Student: The target is small ribosomal subunit protein bS20 from Enterobacterales: MPNIQSAKKRMIQSLKRKKHNTSQRSMLRTFIKKVLNAINLGNKNTAKNAFFNMQIIIDRLANKKLIHKNKSARHKSKLIKRINNMK

The starting antibody Fv is: VH: EVQLVQSGAEVKKPGESLKISCKGSGYTFTYEFIGWVRQMPGKGLEWMGDIFPDNSSTTYSEKFKVQVTISADKSISTAYLQWSSLKASDTAMYYCARIGLSTEPGEPPFYTYWGQGTLVTVSS VL: DIVMTQTPLSLSVTPGQPASISCRSSQSLESSGYVSYLHWYLQKPGQSPQLLIYKVSDRASGVPDRFSGSGSGTDFTLKISRVEAEDVGVYYCSQYGPSSSTFGQGTKVEIK

This is the structural model for those sequences.
Amino acid sequence: MPNIQSAKKRMIQSLKRKKHNTSQRSMLRTFIKKVLNAINLGNKNTAKNAFFNMQIIIDRLANKKLIHKNKSARHKSKLIKRINNMK
Amino acid sequence: EVQLVQSGAEVKKPGESLKISCKGSGYTFTYEFIGWVRQMPGKGLEWMGDIFPDNSSTTYSEKFKVQVTISADKSISTAYLQWSSLKASDTAMYYCARIGLSTEPGEPPFYTYWGQGTLVTVSS
Amino acid sequence: DIVMTQTPLSLSVTPGQPASISCRSSQSLESSGYVSYLHWYLQKPGQSPQLLIYKVSDRASGVPDRFSGSGSGTDFTLKISRVEAEDVGVYYCSQYGPSSSTFGQGTKVEIK
């Protein structure tokens, strides 16, 4: 299994467990899903654009201390590696 | 045919409240940020803040965060900019804009639509 | 907040001549694995702003190829290879980031 599937599973599970921040988790999950869908469809340009939107969202959450900045950096690194390896 | 249609011009007196609107159509309103931009007469553009309508997550410019409230009603695809007590220095053109990257298939990779603007004049 | 500084603030150009507008950010827009995108907008007289260039160098739909953007880090440039009468207006650089969005002061471009 690629590391990205494990990271997606962890991220989604964490968002579901934090009811107080359900609206913030829903927003992040939406943008991560768009990145993953674009990767699965094989459209590199769409995946890059979805990633940069997701980057703004995840960095906003990290700036508001709703997620740890190390988790933010790890998720971005894993997703961008996968996008860069697309043909 | 994405459109952002703003409410009409306003003439107000200092101390009055005001809520102006921006209605989005032709796209999924809840999936895109709506920002508000002020342009004082003869001056440049100033970002005031934005909102993600699905969850009303807002981000404000430090300059404006105590001066205005940004909100949205996703059931009618409308964002709002609101003052509780206007000042003469609030006289300006106010734009809403869909600012950010589109993620819809077939859309340009980065795309911005602007409303037509709402002129707010505050004078005694 | 990231301050965006444009030079010049006003530019008078003979039709058919090139024009160049500089934009400098107070912080790198590409530092530390975080990327703030630099964009260019044109506001023609009496109109709302319109997107011209996004992500430094990508032209928006319908923008002629005489417009080009370049730069990295803190220094960015918009070039118009041959200015036409329809190009008059105020040009703004802008960044859109996680904590804020900021515009440059604007550069008014006129035909002399």
């Amino acid at each position: 299994m690629p590391n990205i599937q494990s990271a997606k599973k962890r991220m989604i599970q964490s968002l579901k467990r934090k009811k107080h921040n359900t609206s913030q988790r829903s927003m992040l999950r939406t943008f991560i899903k768009k990145v993953l869908n674009a990767i699965n469809l094989g459209n590199k340009n769409t995946a890059k654009n979805a990633f940069f939107n997701m980057q703004i969202i995840i960095d906003r959450l990290a700036n508001k201390k709703l997620i740890h900045k190390n988790k933010s950096a790890r998720h971005k690194s894993k997703l961008i590696k996968r996008i860069n390896n697309m043909k | 045919e994405v459109q952002l249609v703003q409410s009409g011009a306003e003439v107000k007196k200092p101390g009055e409240s005001l809520k102006i609107s921006c209605k989005g159509s032709g796209y999924t309103f809840t999936y895109e940020f709506i920002g508000w931009v002020r342009q004082m007469p003869g001056k440049g553009l100033e970002w005031m803040g934005d909102i993600f309508p699905d969850n009303s997550s807002t981000t404000y410019s430090e300059k404006f965060k105590v001066q205005v409230t940004i909100s949205a009603d996703k059931s009618i695809s409308t964002a709002y900019l609101q003052w509780s007590s206007l000042k003469a220095s609030d006289t300006a053109m106010y734009y809403c804009a869909r600012i950010g990257l589109s993620t819809e298939p077939g859309e340009p990779p980065f795309y911005t639509y602007w409303g037509q603007g709402t002129l707010v004049t505050v004078s005694s | 907040d990231i301050v965006m500084t444009q030079t010049p603030l006003s530019l008078s150009v003979t039709p058919g001549q090139p024009a160049s507008i500089s934009c400098r950010s107070s912080q790198s827009l590409e530092s530390s694995g975080y990327v703030s995108y630099l964009h260019w907008y044109l506001q023609k007289p009496g109109q709302s702003p319109q997107l011209l260039i996004y992500k430094v160098s990508d032209r928006a739909s319908g923008v002629p190829d005489r417009f080009s953007g370049s730069g990295s880090g803190t220094d960015f440039t918009l070039k118009i290879s041959r200015v036409e009468a329809e190009d008059v207006g105020v040009y703004y650089c802008s960044q859109y980031g996680p904590s804020s969005s900021t515009f440059g002061q604007g550069t008014k471009v006129e035909i002399k």

Tutor: Every complex here is a computed model, and every binding outcome is predicted from it, not measured.

Student: Numbering each chain sequentially, do heavy F33D and light P98W improve the fit?

Tutor: No, predicted binding worsens. Heavy F33 rests against target I57 and R60, and light P98 against target D59 and R60. The variant has no reliable pose, so its contacts are unknown. The start remains our reference, the design each step builds on.

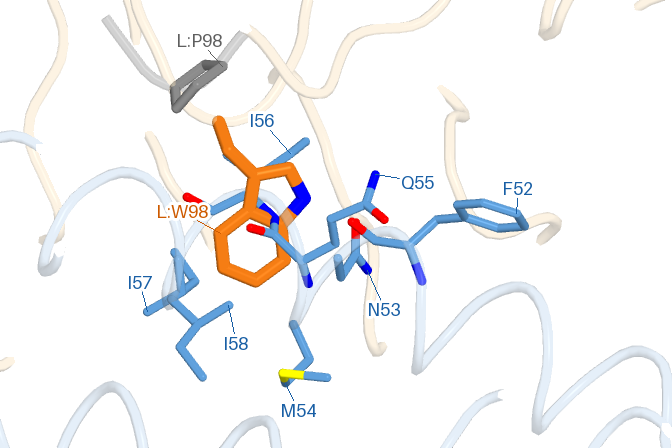
Light P98W is overlaid on the reference pose near target F52 through I58, with the old side chain gray, the new orange and target residues blue. Each close-up shows one of several predicted models, with close polar atoms joined by dashes; only those that persist from model to model count as bonds in the text.

Student: What is your verdict on heavy F33L and N55D with light P98S?

Tutor: Unfavourable; expected binding goes down. The same R60 neighbours change, along with heavy N55, which hydrogen-bonds to the backbone of target S23. Without a dependable new pose, no mutation can be singled out.

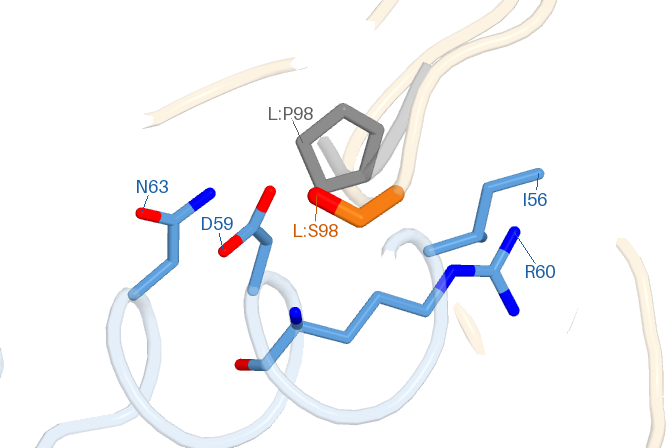
Light P98S is overlaid on the reference pose near target I56, D59, R60 and N63.

Student: If the reference acquires heavy G100L and light G97W, which way does binding move?

Tutor: Downward, the prediction says. Heavy G100 grazes target N53, and light G97 grazes target I56 and R60. Larger residues may lack room, though the variant cannot be placed with confidence.

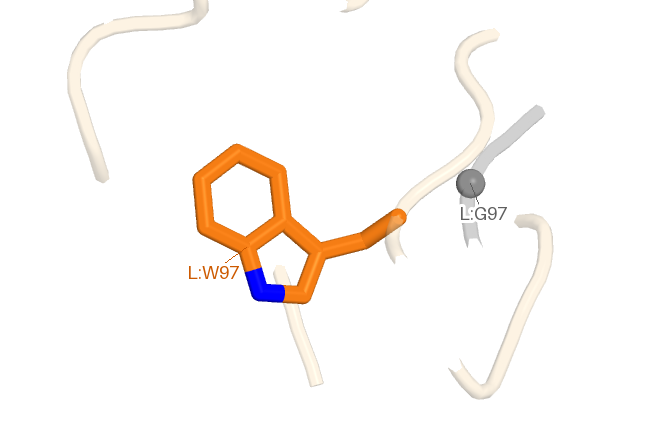
Light G97W is overlaid on the reference pose, with no target residue near enough to draw.

Student: Do light Y34R, V35L and P98D leave binding better or worse?

Tutor: Worse, as modelled. Light Y34 and P98 touch target D59, while the backbone of light V35 hydrogen-bonds to target Q55. An aspartate near that D59 might be repelled, but the new arrangement is uncertain.

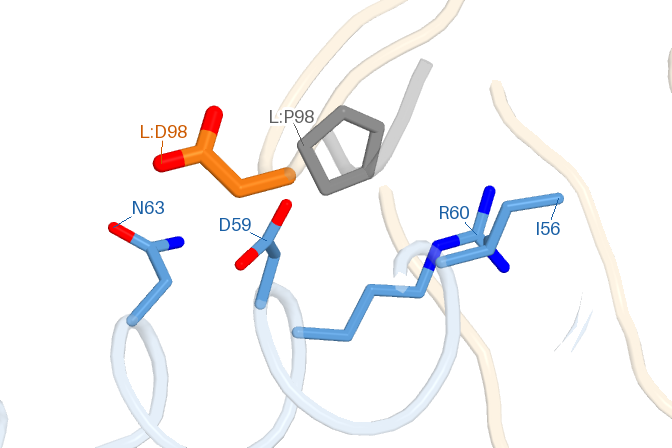
Light P98D appears with target I56, D59, R60 and N63.

Student: Do heavy T103F and light V35Y improve complementarity?

Tutor: Yes, predicted binding improves. Heavy F103 gives up threonine's hydrogen bond to target K34, but still lies against K34 and A50 and adds F31 and N53. Light Y35 keeps the backbone bond to target Q55 and reaches K48, F51, F52 and I80. Both rings plausibly bury more nonpolar surface, though their shares are unclear. This becomes the reference.

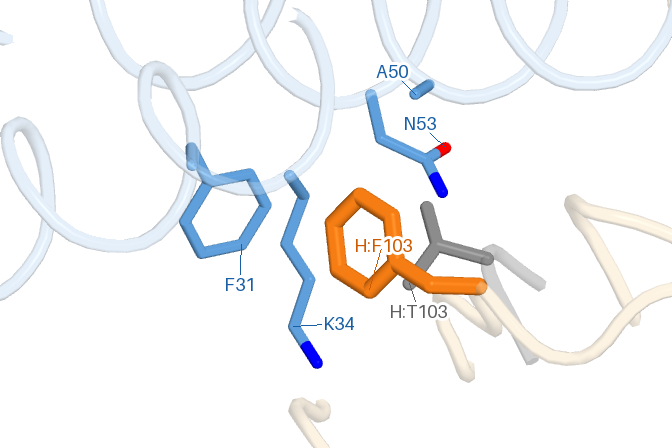
Heavy T103F appears with target F31, K34, A50 and N53.

Student: How would you judge light Y34Q, S36F and H39Y?

Tutor: Unfavourable; modelled binding falls sharply. In the reference, light Y34 now meets target F51, K76 and I80, while light S36 and H39 skim target F52. Removing one ring and crowding in others may disrupt that patch, but no trustworthy pose emerges.

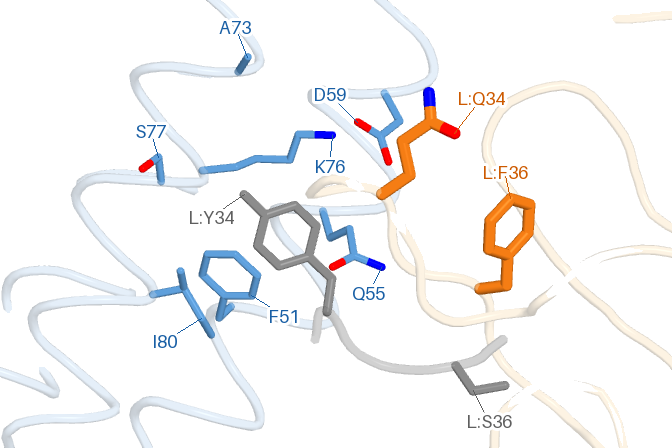
Light Y34Q and S36F are overlaid on the reference pose near target F51, Q55, K76 and I80.

Student: Where would heavy Y31D and light Y34F take binding?

Tutor: Far downward, by prediction. Heavy Y31 leans on target F31, a poor partner for aspartate, while light Y34 loses only its hydroxyl. The aspartate is a plausible cause, but the variant's placement is unresolved.

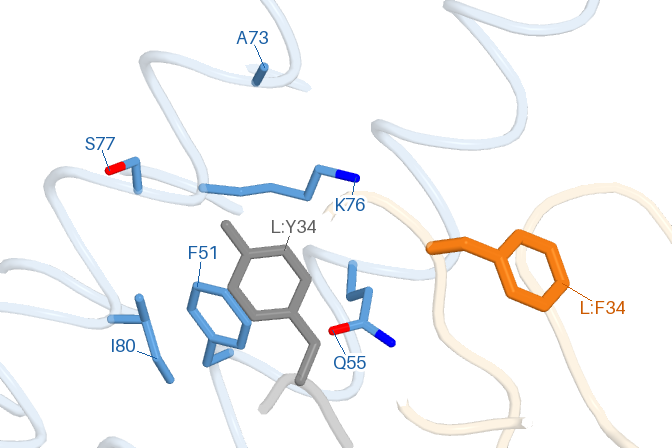
Light Y34F is overlaid on the reference pose near target F51, K76 and I80.

Student: Is binding better or worse with heavy F103T and light Y34F and Y35P?

Tutor: Worse, in the model. Heavy T103 regains its hydrogen bond to target K34 but loses A50 and N53. Light F34 nestles among target K48, F51, I80 and I83, yet light P35 only brushes target F52. Losing both recently added rings probably outweighs any gain.

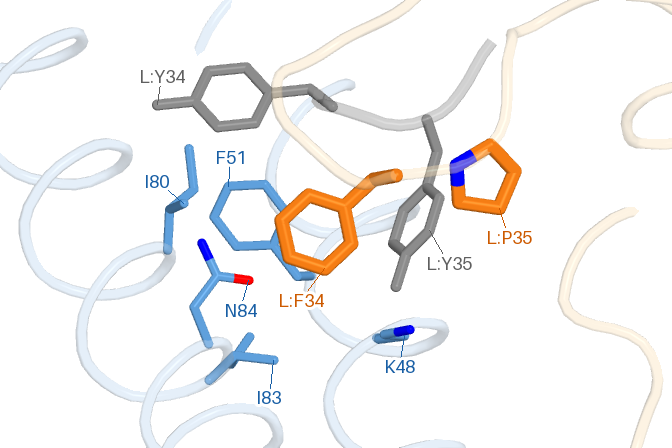
Light Y34F and Y35P appear near target K48, F51, I80 and I83, with the old binder overlaid on the new pose.

Student: Do heavy Y111D and light Y96W make a better interface?

Tutor: Yes, computed binding improves. Light Y96 hydrogen-bonds to target R60; the tryptophan instead lies against I56 and R60, and the backbone of light G97 bonds to that arginine. Heavy 111 has no lasting target contact either way. The pose also shifts, taking light Y34 off target F51 and K76, so the larger ring may not explain everything. Both mutations carry forward.

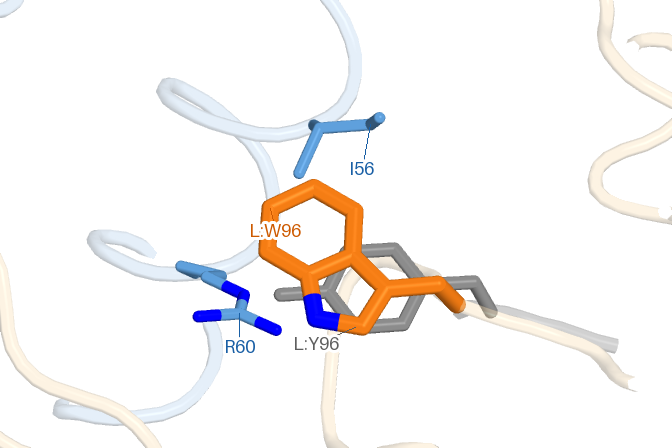
Light Y96W appears with target I56 and R60.

Student: What verdict do light Y34W and Y37Q get?

Tutor: Unfavourable; predicted binding drops. Light W34 reaches target F51, where the tyrosine has no stable contact. Light 37 exchanges packing against target F52 for contact with I56 and a hydrogen bond to N53. The lost aromatic pairing may be worth more than these gains.

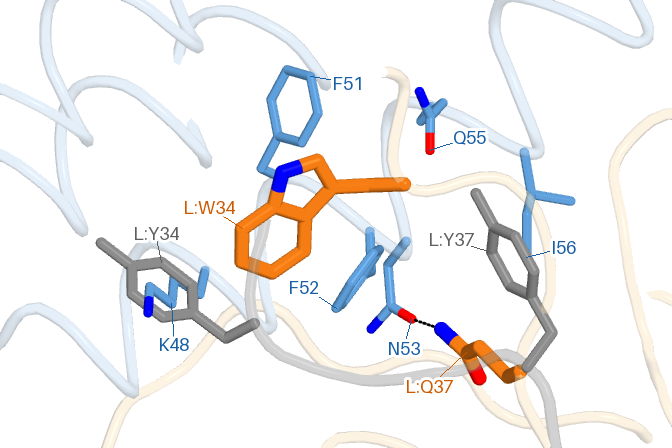
Light Y34W and Y37Q appear near target F51, F52, N53 and I56, with the old binder overlaid on the new pose.

Student: Suppose the next step makes heavy F103T and light S99T. Which way does binding go?

Tutor: Downward is the expectation. In this pose heavy F103 covers target T46, N49 and A50, whereas threonine meets K34 and A50. Light 99 hardly reaches target N63 in either form, so the missing ring is the likelier cause.

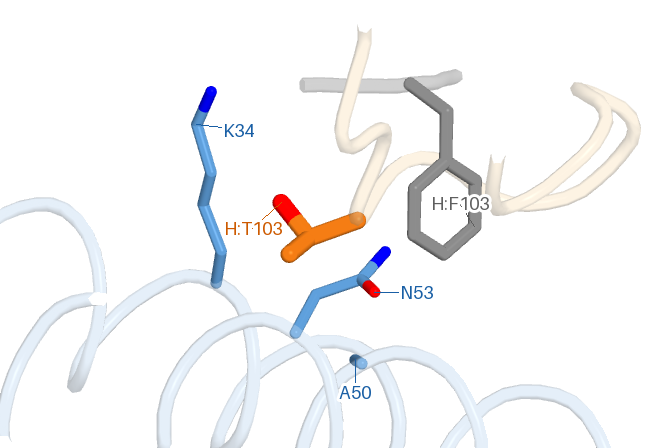
Heavy F103T appears near target K34, A50 and N53, with the old binder overlaid on the new pose.

Student: Tell me whether light S31Y and Y34F bind better or worse.

Tutor: Worse, as computed. Neither original residue holds the target steadily. Light Y31 now touches target Q55 and hydrogen-bonds to K76, while light F34 meets target K48, I80 and N84. These added contacts do not explain the decline.

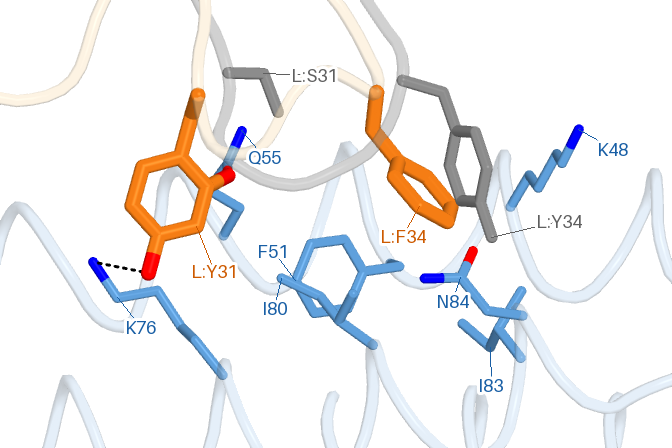
Light S31Y and Y34F appear with target K48, Q55, K76, I80 and N84.

Student: Does heavy S102K with light Y34F and S100P improve the fit?

Tutor: Yes, modelled binding improves. Light 34 goes from no firm contact to sitting among target K48, F51, I80, I83 and N84, a largely nonpolar patch suited to phenylalanine. Heavy 102, formerly grazing target K34, bonds to N53 through its backbone. Light 100 loses a faint contact with target R60. Since light Y34F also occurs in losing steps, credit belongs to the combination, which becomes the reference.

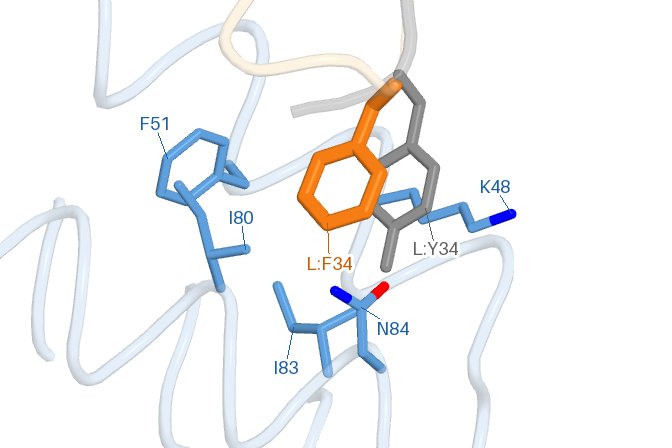
Light Y34F appears with target K48, F51, I80, I83 and N84.

Student: How do you rate heavy F52M and S57Y with light W96M?

Tutor: Unfavourable; expected binding falls steeply. Heavy M52 keeps target M27 and adds I57. Heavy Y57 trades serine's hydrogen bond to target K64 for one to the R60 backbone, plus broader packing. Light M96 scarcely reaches target I56, which the tryptophan covers. The lost rings or lysine bond may matter more than the additions.

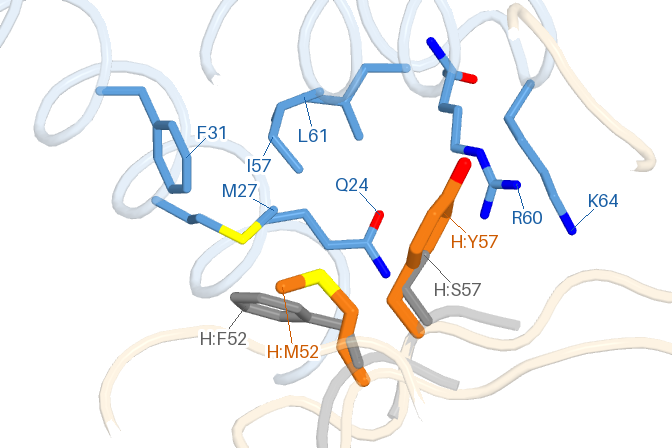
Heavy F52M and S57Y appear with target Q24, M27, I57, R60 and K64.

Student: With light W96Q and P98R, where would binding head?

Tutor: Far downward, in the prediction. Both original residues press against target I56, and the proline also meets D59. Polar replacements probably suit the isoleucine poorly, and target R60 could repel arginine, but no convincing pose confirms this.

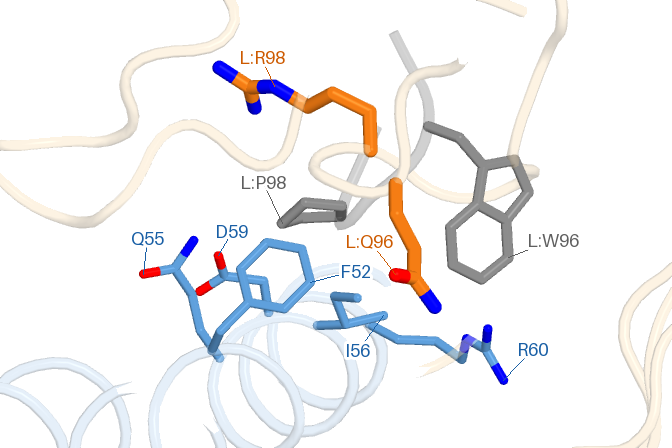
Light W96Q and P98R appear with target I56, D59 and R60.

Student: Do heavy D54W and light S36L and K55Y leave binding better or worse?

Tutor: Much worse, as predicted. Heavy 54 goes from grazing target M27 to resting on S23 and M27, while light 36 loses its slight touch on target F52. Light Y55 retains target F52 but lacks lysine's hydrogen bond to N49. That loss may contribute, as may heavy Y31 leaving target K34 and light F34 leaving target K48.

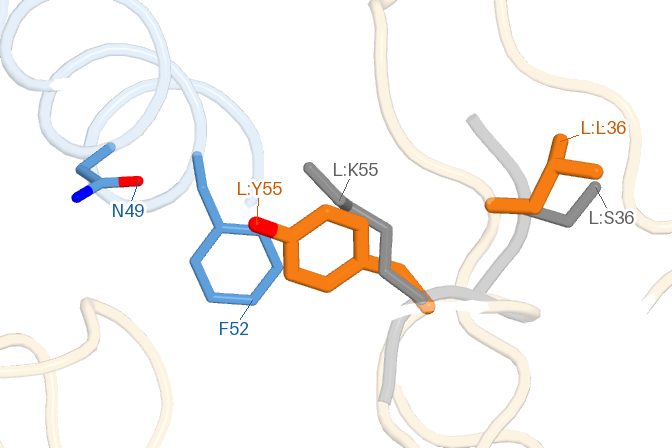
Light K55Y and S36L appear near target N49 and F52, with the old binder overlaid on the new pose.

Student: Do light W96E and P98W improve complementarity?

Tutor: No, computed binding worsens greatly. The residues covering target I56 give way to a charged side chain and a much bulkier one. Both could fit poorly, though the new geometry is undetermined.

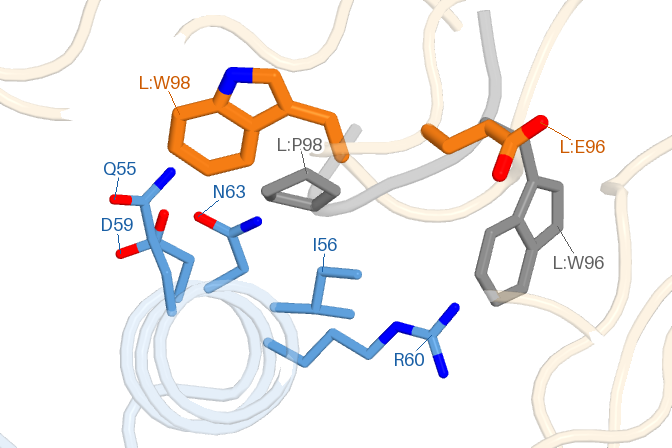
Light W96E and P98W appear with target I56, D59, R60 and N63.

Student: What is the verdict on heavy Y31N and light P98M?

Tutor: Unfavourable; predicted binding goes down. Heavy Y31 lies against target T30, F31 and K34, and light P98 against target I56 and D59. Neither replacement keeps a steady contact, and light G97 loses its backbone bond to target R60. Together these losses plausibly explain the drop.

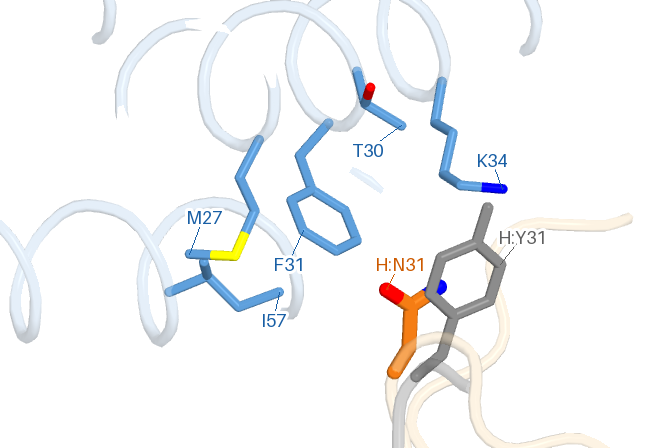
Heavy Y31N appears with target T30, F31 and K34.

Student: Which design is best overall?

Tutor: The one with heavy S102K, T103F and Y111D and light Y34F, V35Y, Y96W and S100P. It is predicted to bind far better than the start, with moderate confidence in its interface: VH: EVQLVQSGAEVKKPGESLKISCKGSGYTFTYEFIGWVRQMPGKGLEWMGDIFPDNSSTTYSEKFKVQVTISADKSISTAYLQWSSLKASDTAMYYCARIGLKFEPGEPPFDTYWGQGTLVTVSS VL: DIVMTQTPLSLSVTPGQPASISCRSSQSLESSGFYSYLHWYLQKPGQSPQLLIYKVSDRASGVPDRFSGSGSGTDFTLKISRVEAEDVGVYYCSQWGPSPSTFGQGTKVEIK

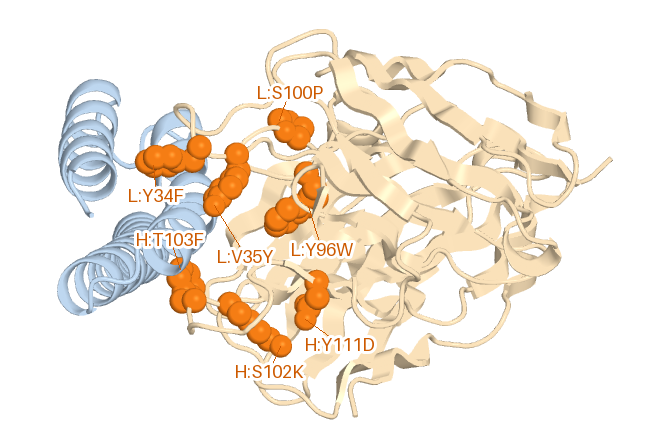
The final complex shows the target in pale blue and the binder in pale orange, with side chains changed from the start as orange spheres.

Student: What does this target want from a binder?

Tutor: The predictions favour aromatic rings on the nonpolar patches of its helices: heavy Y31 and F103 around target F31 and K34, light F34 at target F51, I80 and I83, light Y35 and Y37 at target F52, and light W96 at target I56. Heavy F33 and the compact light P98 also cover that isoleucine. The favoured design keeps polar anchors too: heavy D50 forms a salt bridge with target R60, the light G97 backbone bonds to the same arginine, heavy S57 bonds to target K64, and light K55 to target N49.

They disfavour combinations that remove those rings, replace light P98 or enlarge light S36 or the glycines at heavy 100 and light 97. Extra contacts alone do not ensure a predicted gain, and because the mutations come in groups, each position's preference remains an inference.